# Nanobody substitutions on a helical face of ribonuclease VapC

The nanobody covers a largely helical surface of ribonuclease VapC, where leucine, valine and phenylalanine side chains lie among acidic residues, arginines and a histidine.

Target sequence: MILDTSFLIDTLRGEETVEEAVRTVDERGTAQVSSITVMELWEGIHLADSSDHERTVVENLLTDVRELPFDRECATTAGAINATLQRDGAPIEDANVMIAATALVHDVPIVTNNVAHFDRIDDLEILTY

Starting nanobody: EVQLVESGGGVVQPGGSLRLSCAASGFDVKDSHMEWVRQAPGKGPEWVSSIIPLTGRPLYADSVKGRFTISRDNSKNTLYLQMNSLRPEDTALYYCARGLPSDLFDSEPGFVYSSQGTLVTVSS

Computed backbone of the complex, before any changes:
Amino acid sequence: MILDTSFLIDTLRGEETVEEAVRTVDERGTAQVSSITVMELWEGIHLADSSDHERTVVENLLTDVRELPFDRECATTAGAINATLQRDGAPIEDANVMIAATALVHDVPIVTNNVAHFDRIDDLEILTY
Amino acid sequence: EVQLVESGGGVVQPGGSLRLSCAASGFDVKDSHMEWVRQAPGKGPEWVSSIIPLTGRPLYADSVKGRFTISRDNSKNTLYLQMNSLRPEDTALYYCARGLPSDLFDSEPGFVYSSQGTLVTVSS
């Protein structure tokens, strides 16, 4: 399963709404992230001027989960998705398109609470929380 | 009705050991980011140790590495801090907490619940 950025943040913040999804991730298989999520977490650390404590927690989390790289196949898939969404008048943020493309290329579900945006993408399996 | 109740504090000589307990209700400790934090007299809060829920990885502040061990007993829904080789500078009020207090992504903060605290005094 690929974990979106907001799921990881909600998990670290202790949001009650993530508890069942955390259990499901533990039961079903290896937690994975897109390279785009790594970029977003690092951006957040730098913008917030995060403490050594916060940085250490995020760094160790990212070390322990498998990263799925955003390669050429992901890029061409994301381009096709983005074009379709734009033609349909239903664009979503580029980072979300890129994460969704990574999930499709690797044939894995996405764990997210942003159903409204990801549901616009055909063939994407969504595990919501 | 999230509750965190800690126990196990007290007075101990340098080099001694204590085990703190934090019993949780209203959520499962295995599914949450859990921390121990301490506050020495006249100082601000200092992070001591964490367990990351997705990986189960324990993390420690440099000041306590090798001396303190964080753990949990999921059957009792309880978080522990084993403190060995205690020093006078470990004297503080110790809390357990759920959640990482963080400014990451300027999102709405989740509920960060902390216990009342248990006093640990290390002195001769």
């Amino acid at each position: 399963m690929i974990l979106d950025t907001s799921f990881l943040i909600d998990t670290l913040r202790g949001e009650e709404t993530v508890e069942e999804a955390v259990r499901t991730v533990d039961e079903r298989g290896t937690a994975q992230v897109s390279s785009i999520t790594v970029m977003e977490l690092w951006e957040g650390i730098h913008l917030a001027d995060s403490s050594d404590h916060e940085r250490t927690v995020v760094e160790n989390l990212l070390t322990d989960v498998r990263e799925l790289p955003f390669d050429r196949e992901c890029a061409t898939t994301a381009g096709a998705i983005n074009a379709t969404l734009q033609r349909d008048g239903a664009p979503i943020e580029d980072a979300n398109v890129m994460i969704a493309a990574t999930a499709l290329v690797h044939d894995v579900p996405i764990v997210t609470n942003n159903v409204a945006h990801f549901d616009r993408i055909d063939d994407l399996e969504i595990l919501t929380y | 009705e999230v509750q965190l109740v800690e126990s196990g504090g007290g007075v101990v000589q340098p080099g001694g050991s204590l085990r703190l307990s934090c019993a949780a209700s209203g959520f499962d400790v295995k599914d949450s980011h859990m921390e121990w934090v301490r506050q020495a007299p006249g100082k601000g809060p200092e992070w001591v140790s964490s367990i990351i829920p997705l990986t189960g990885r324990p993390l420690y502040a440099d000041s306590v590495k090798g001396r303190f061990t964080i753990s949990r007993d999921n059957s009792k829904n309880t978080l522990y801090l084993q403190m060995n080789s205690l020093r006078p500078e470990d004297t503080a009020l110790y809390y357990c907490a759920r959640g990482l207090p963080s400014d990451l992504f300027d999102s709405e903060p989740g509920f960060v619940y902390s216990s009342q605290g248990t006093l640990v005094t290390v002195s001769s």

All structures and binding effects here are computed rather than measured, however plausible they look. Residues are numbered sequentially along each chain, not by an antibody scheme. Each variant makes one substitution in the binder and is compared with the baseline, the best design up to that point.

## 1. L54→T

Binder L54 rests in a mostly nonpolar patch formed by target F7, T11, V22 and V25. L54→T is a large predicted loss for binding, so the starting design remains the baseline. The variant has no reliable pose from which to read contacts. Threonine is shorter and more polar, and probably cannot fill the patch as leucine does.

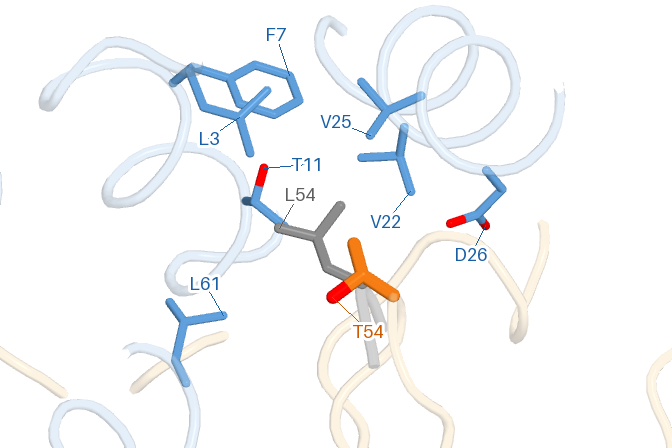
L54→T laid onto the baseline pose, with the old side chain gray, the new one orange, and target residues including F7, T11, V22 and V25 blue. Here and below, any dashes link polar atoms that lie close in one sampled model; only those that persist from model to model count as bonds in the text.

## 2. S50→Q

Binder S50 only grazes target H53. My guess from the model is that S50→Q weakens binding severely, and serine stays. No dependable binding arrangement emerges, possibly because the longer glutamine needs room that this part of the interface lacks.

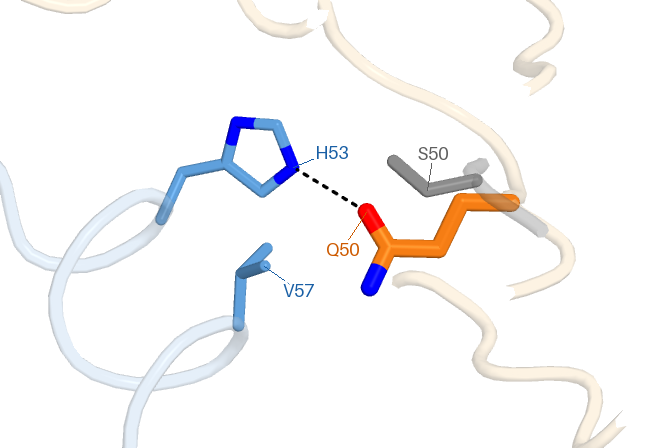
S50→Q beside target H53 and V57.

## 3. T55→K

Binder T55 lies against target D64. T55→K is computed to be roughly neutral for binding and is not kept. Lysine brushes target D26, G29 and D64 without forming a salt bridge, while binder R57 loses its hydrogen bond to target N60. Merely bringing a positive charge near these acids appears to offer little.

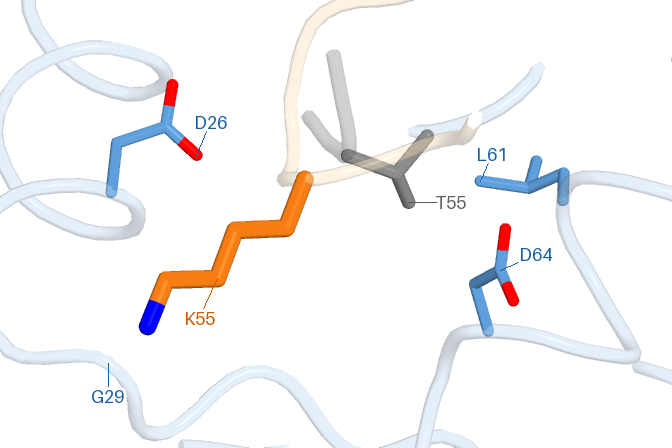
T55→K with target D26, G29, L61 and D64.

## 4. L104→R

Binder L104 contacts target G44 and I45. L104→R is essentially binding-neutral in the prediction, and the baseline stands. Arginine keeps both contacts, reaches target A48 and E54, and hydrogen-bonds to the backbone of target L41. The cost of immobilizing a long, charged side chain may cancel these additions, as may the loss of the salt bridge between binder R98 and target E19.

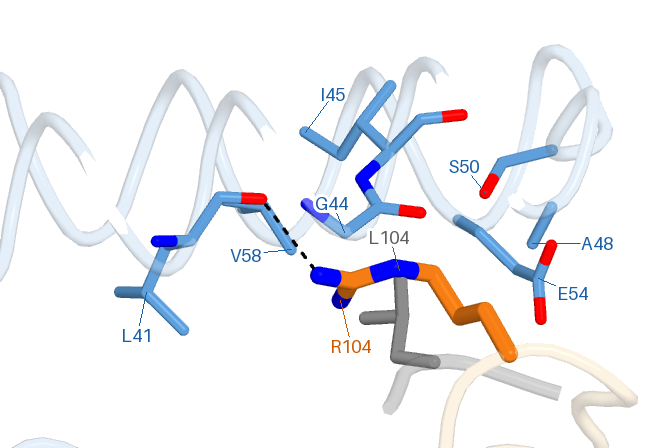
L104→R among target residues including L41, G44, I45, A48 and E54.

## 5. E108→R

Binder E108 makes glancing contact with target R13 and E15. I expect E108→R to leave binding about unchanged, and it is not carried forward. Arginine finds no lasting partner on the target, which suggests that the position is too peripheral for its charge to matter.

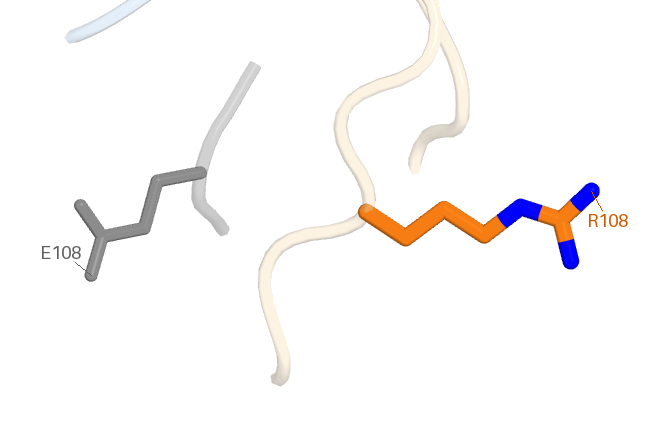
E108→R, with the old binder laid onto the new pose and no target residue near enough to draw.

## 6. L100→I

Binder L100 sits among target L12, H53, E54 and V57, with a main-chain hydrogen bond to the backbone of L12. L100→I is predicted to be favorable for binding and joins the baseline. Isoleucine retains that bond and the packing against L12 and V57, though contact with H53 and E54 drops away in this model, as does binder R98's salt bridge to target E16. The contacts alone do not explain the gain. Isoleucine branches closer to the backbone and may steady the loop against the nonpolar surface.

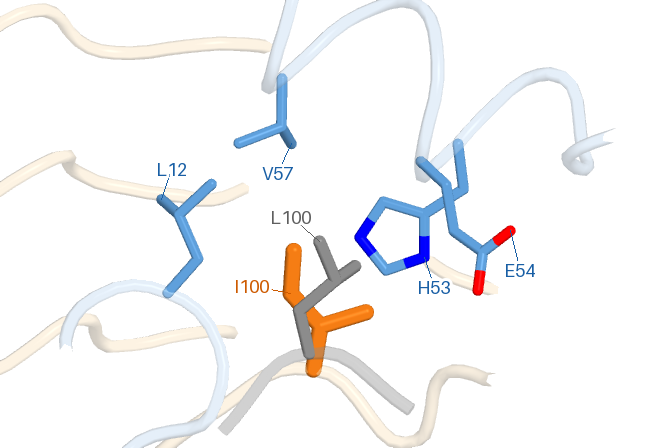
L100→I with target L12, H53, E54 and V57.

## 7. S50→R

In the new baseline, binder S50 lightly touches target H53 and V57. S50→R is a major computed loss for binding and is discarded. The nanobody cannot be placed with confidence. A neutral and a charged long side chain now give the same result, pointing to size as the likely problem.

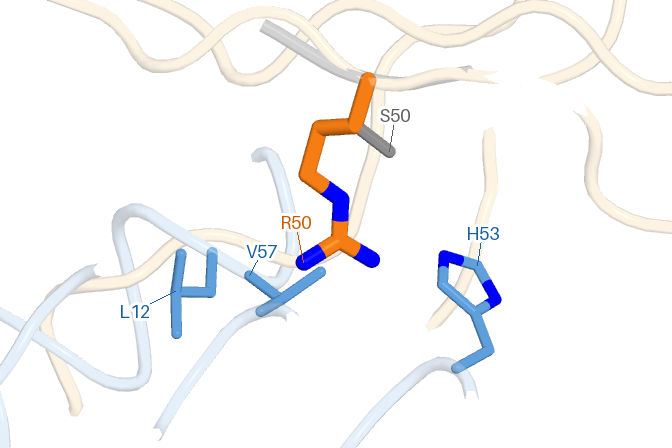
S50→R laid onto the baseline pose, near target L12, H53 and V57.

## 8. H33→T

Binder H33 leans on target L12 and V57. The model's guess is that H33→T leaves binding much as it is, so histidine remains. Threonine keeps L12, gives up V57 and makes a hydrogen bond to the backbone of target T11. The new polar contact may make up for the lost packing.

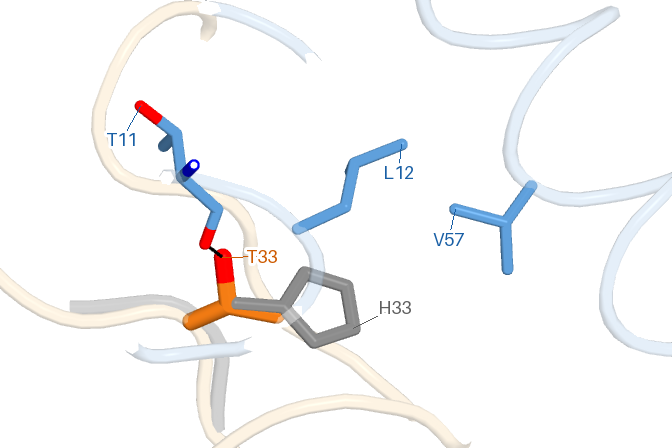
H33→T with target T11, L12 and V57.

## 9. H33→I

Isoleucine now replaces the same binder histidine, which contacts target L12 and V57. H33→I is modelled as unfavorable for binding and is dropped. The new side chain packs only against L12. Binder I52 also loses target V57, and binder L54 loses target F7 and T11, although a few contacts appear elsewhere. Like threonine, isoleucine surrenders V57, but it has no hydroxyl to bond to T11, which may explain the difference.

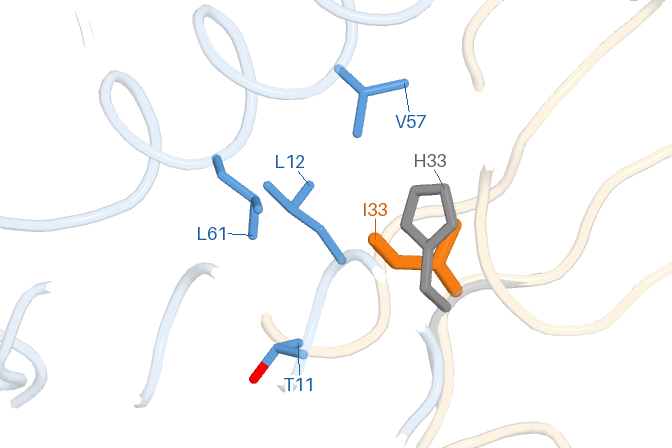
H33→I with target T11, L12, V57 and L61.

## 10. D31→I

Binder D31 touches target E19 and R23, facing a like charge in the first and forming a salt bridge with the second. D31→I is predicted to be close to binding-neutral and is not adopted. Isoleucine packs against both residues and adds target V22. Removing an attraction and a repulsion together plausibly makes for an even trade.

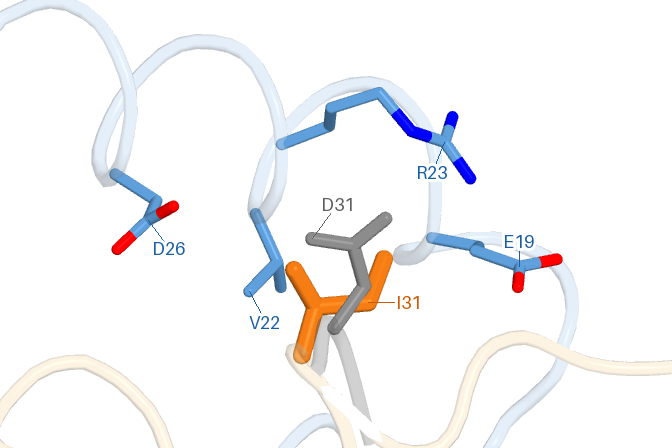
D31→I with target E19, V22, R23 and D26.

## 11. R98→N

Binder R98 donates a hydrogen bond to the backbone of target G14, in a loop. My prediction is that R98→N weakens binding sharply, and arginine stays. Asparagine only skims target R13 and G14, and extra packing by binder L104 does not compensate. Since R98 has no salt bridge in this baseline, its reach to the loop backbone is probably what matters.

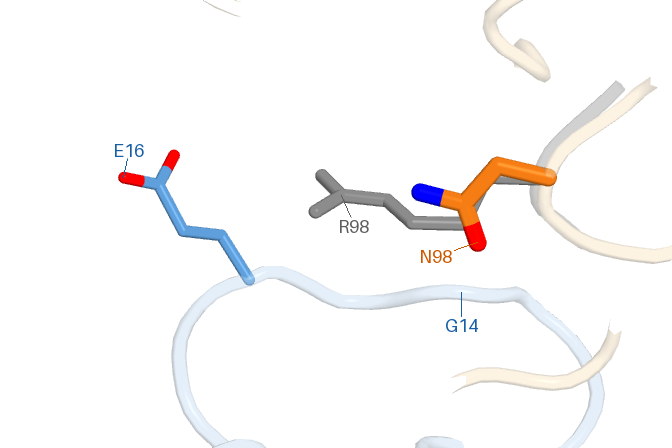
R98→N near target G14 and E16.

## 12. I52→L

Binder I52 covers target V57 and L61. I52→L comes out approximately neutral for predicted binding, leaving the baseline as it is. Leucine holds both contacts and adds target N60, while binder L54 loses its packing against target F7 and T11. Either isomer seems to suit this hydrophobic stretch of helix.

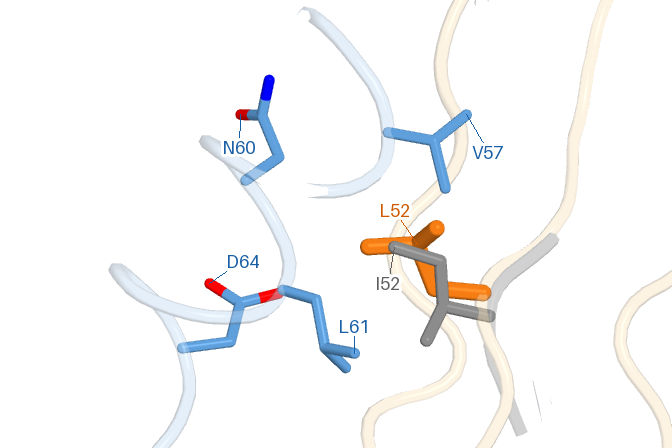
I52→L with target V57, N60, L61 and D64.

## 13. D28→T

Binder D28 forms a salt bridge with target R23. Its backbone hydrogen-bonds to target E19, and the two acidic side chains lie close together. D28→T is a computed gain for binding and is carried forward with I100. Threonine preserves the backbone bond while shedding both the salt bridge and the acid–acid pairing. Binder K30 also no longer sits near the positive charge of target R23. Relief from repulsion probably outweighs the lost ion pair.

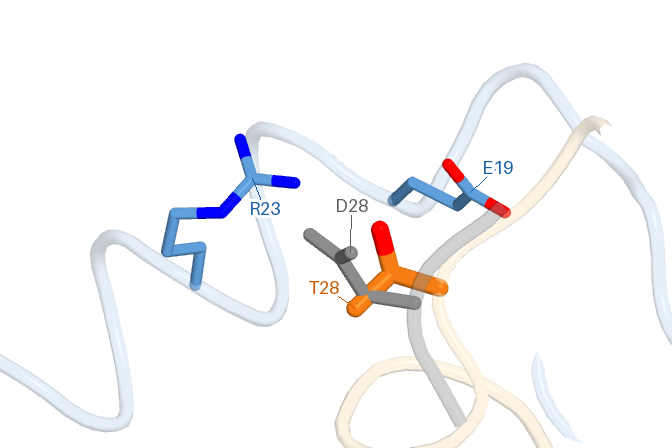
D28→T beside target E19 and R23.

## 14. D31→Y

Binder D31 now contacts target E19, V22 and R23, still with a salt bridge to R23. I expect from the model that D31→Y strengthens binding, and it enters the baseline alongside T28 and I100. Tyrosine gives up the salt bridge but spans all three residues and reaches target D26. Binder T28 now bonds to target E19 through its side chain. The broad ring may succeed by covering more of the helix than isoleucine does, although isoleucine was tested with D28 still present.

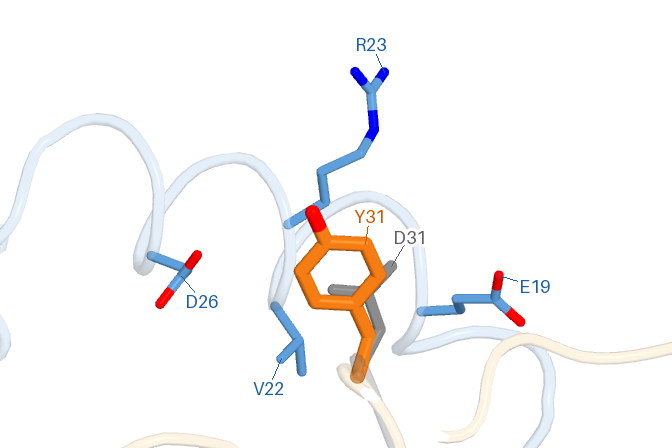
D31→Y with target E19, V22, R23 and D26.

## 15. G99→W

Binder G99 makes only faint contact with target L12, R13 and G14. G99→W is strongly unfavorable for predicted binding, and glycine is retained. Tryptophan hydrogen-bonds to target E54 and packs against E54, V57 and V58, but the nanobody shifts. Binder Y31 loses target R23, binder H33 loses target L12, and binder W47 loses its hydrogen bond to target H53. The bulky ring apparently fits only by disturbing the surrounding interface.

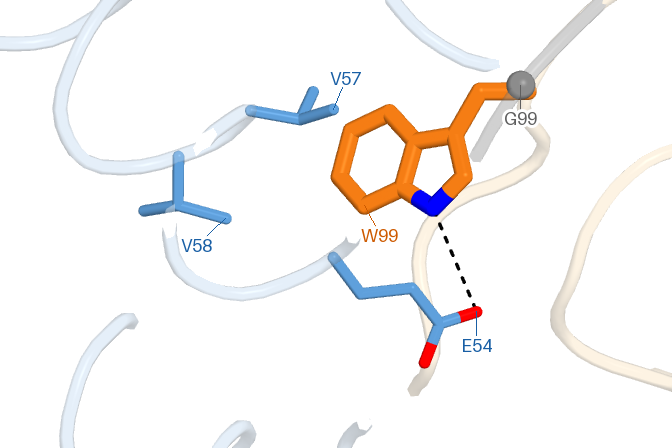
G99→W with target E54, V57 and V58, the old binder laid onto the new pose.

## 16. P58→A

Binder P58 has no persistent contact with the target. P58→A is effectively binding-neutral as modelled and is not kept. Alanine has no steady contact either, and small packing additions at binder L54 and L104 bring no clear benefit. The rigidity of proline seems dispensable here.

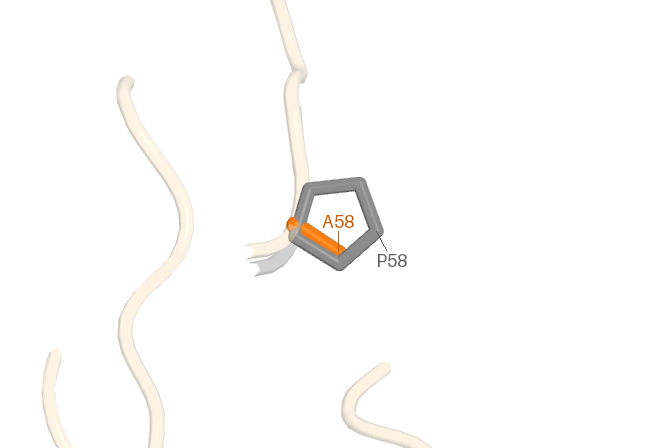
P58→A, with no target residue close enough to show.

## 17. K30→R

Binder K30 forms a salt bridge with target D26. The prediction is that K30→R leaves binding about the same, so lysine stays. Arginine makes the same bridge, suggesting that either long, positive side chain serves.

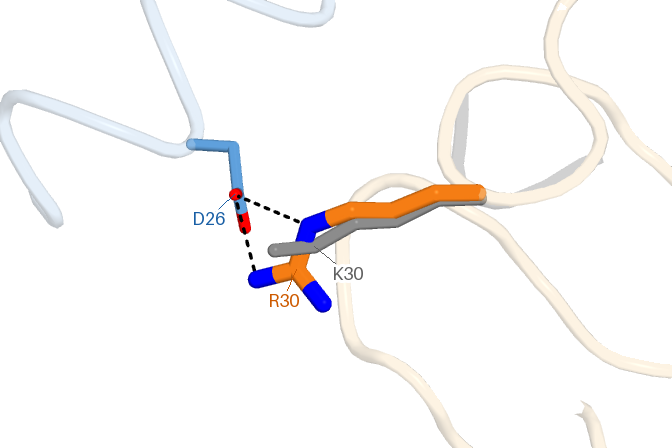
K30→R beside target D26.

## The resulting design

The best design combines D28→T/D31→Y/L100→I. It is predicted to bind far better than the starting nanobody, and its interface is modelled with confidence.

Final nanobody: EVQLVESGGGVVQPGGSLRLSCAASGFTVKYSHMEWVRQAPGKGPEWVSSIIPLTGRPLYADSVKGRFTISRDNSKNTLYLQMNSLRPEDTALYYCARGIPSDLFDSEPGFVYSSQGTLVTVSS

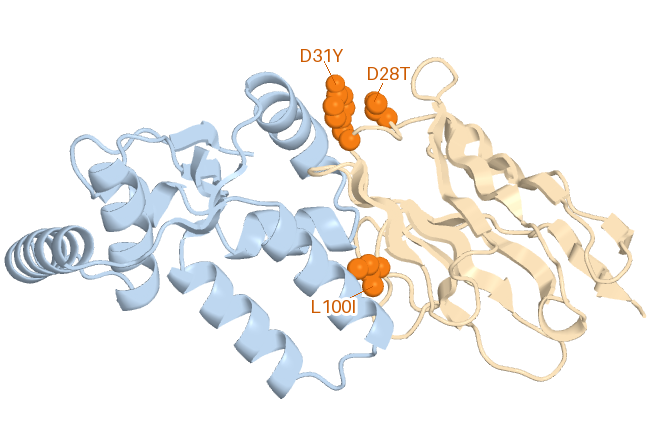
The whole final complex, with the target pale blue, the binder pale orange and the side chains that differ from the start as orange spheres.

## What this surface wants from a binder

The predictions favor a hydrophobic center. Binder L54 fills the patch of target F7, T11, V22, V25 and L61, and either isoleucine or leucine at binder position 52 covers target V57 and L61. Isoleucine is preferred to leucine at binder position 100, where the final model has it bonded to the backbone of target L12 and touching L12, H53, E54 and V57.

Around this center, the models favor the long reach of binder R98 to the backbone of target G14, and accept histidine or threonine at binder position 33. Along the target helix from E19 to D26, they favor a small neutral threonine at binder position 28 and a broad tyrosine at 31, even at the cost of salt bridges to target R23. Lysine or arginine at binder position 30 pairs with target D26. Binder E35 and W47 hydrogen-bond to target H53, binder R57 engages target N60 and D64, and binder L59 lies against target V57 and N60, but no variant tests their importance.

The predictions argue against long or bulky side chains at binder positions 50 and 99, shorter polar replacements at 54 and 98, and isoleucine at 33. Added positive charge at 55, 104 or 108 brings no predicted benefit. Overall, they favor substitutions that refine packing or ease repulsion while leaving the nanobody seated where it is.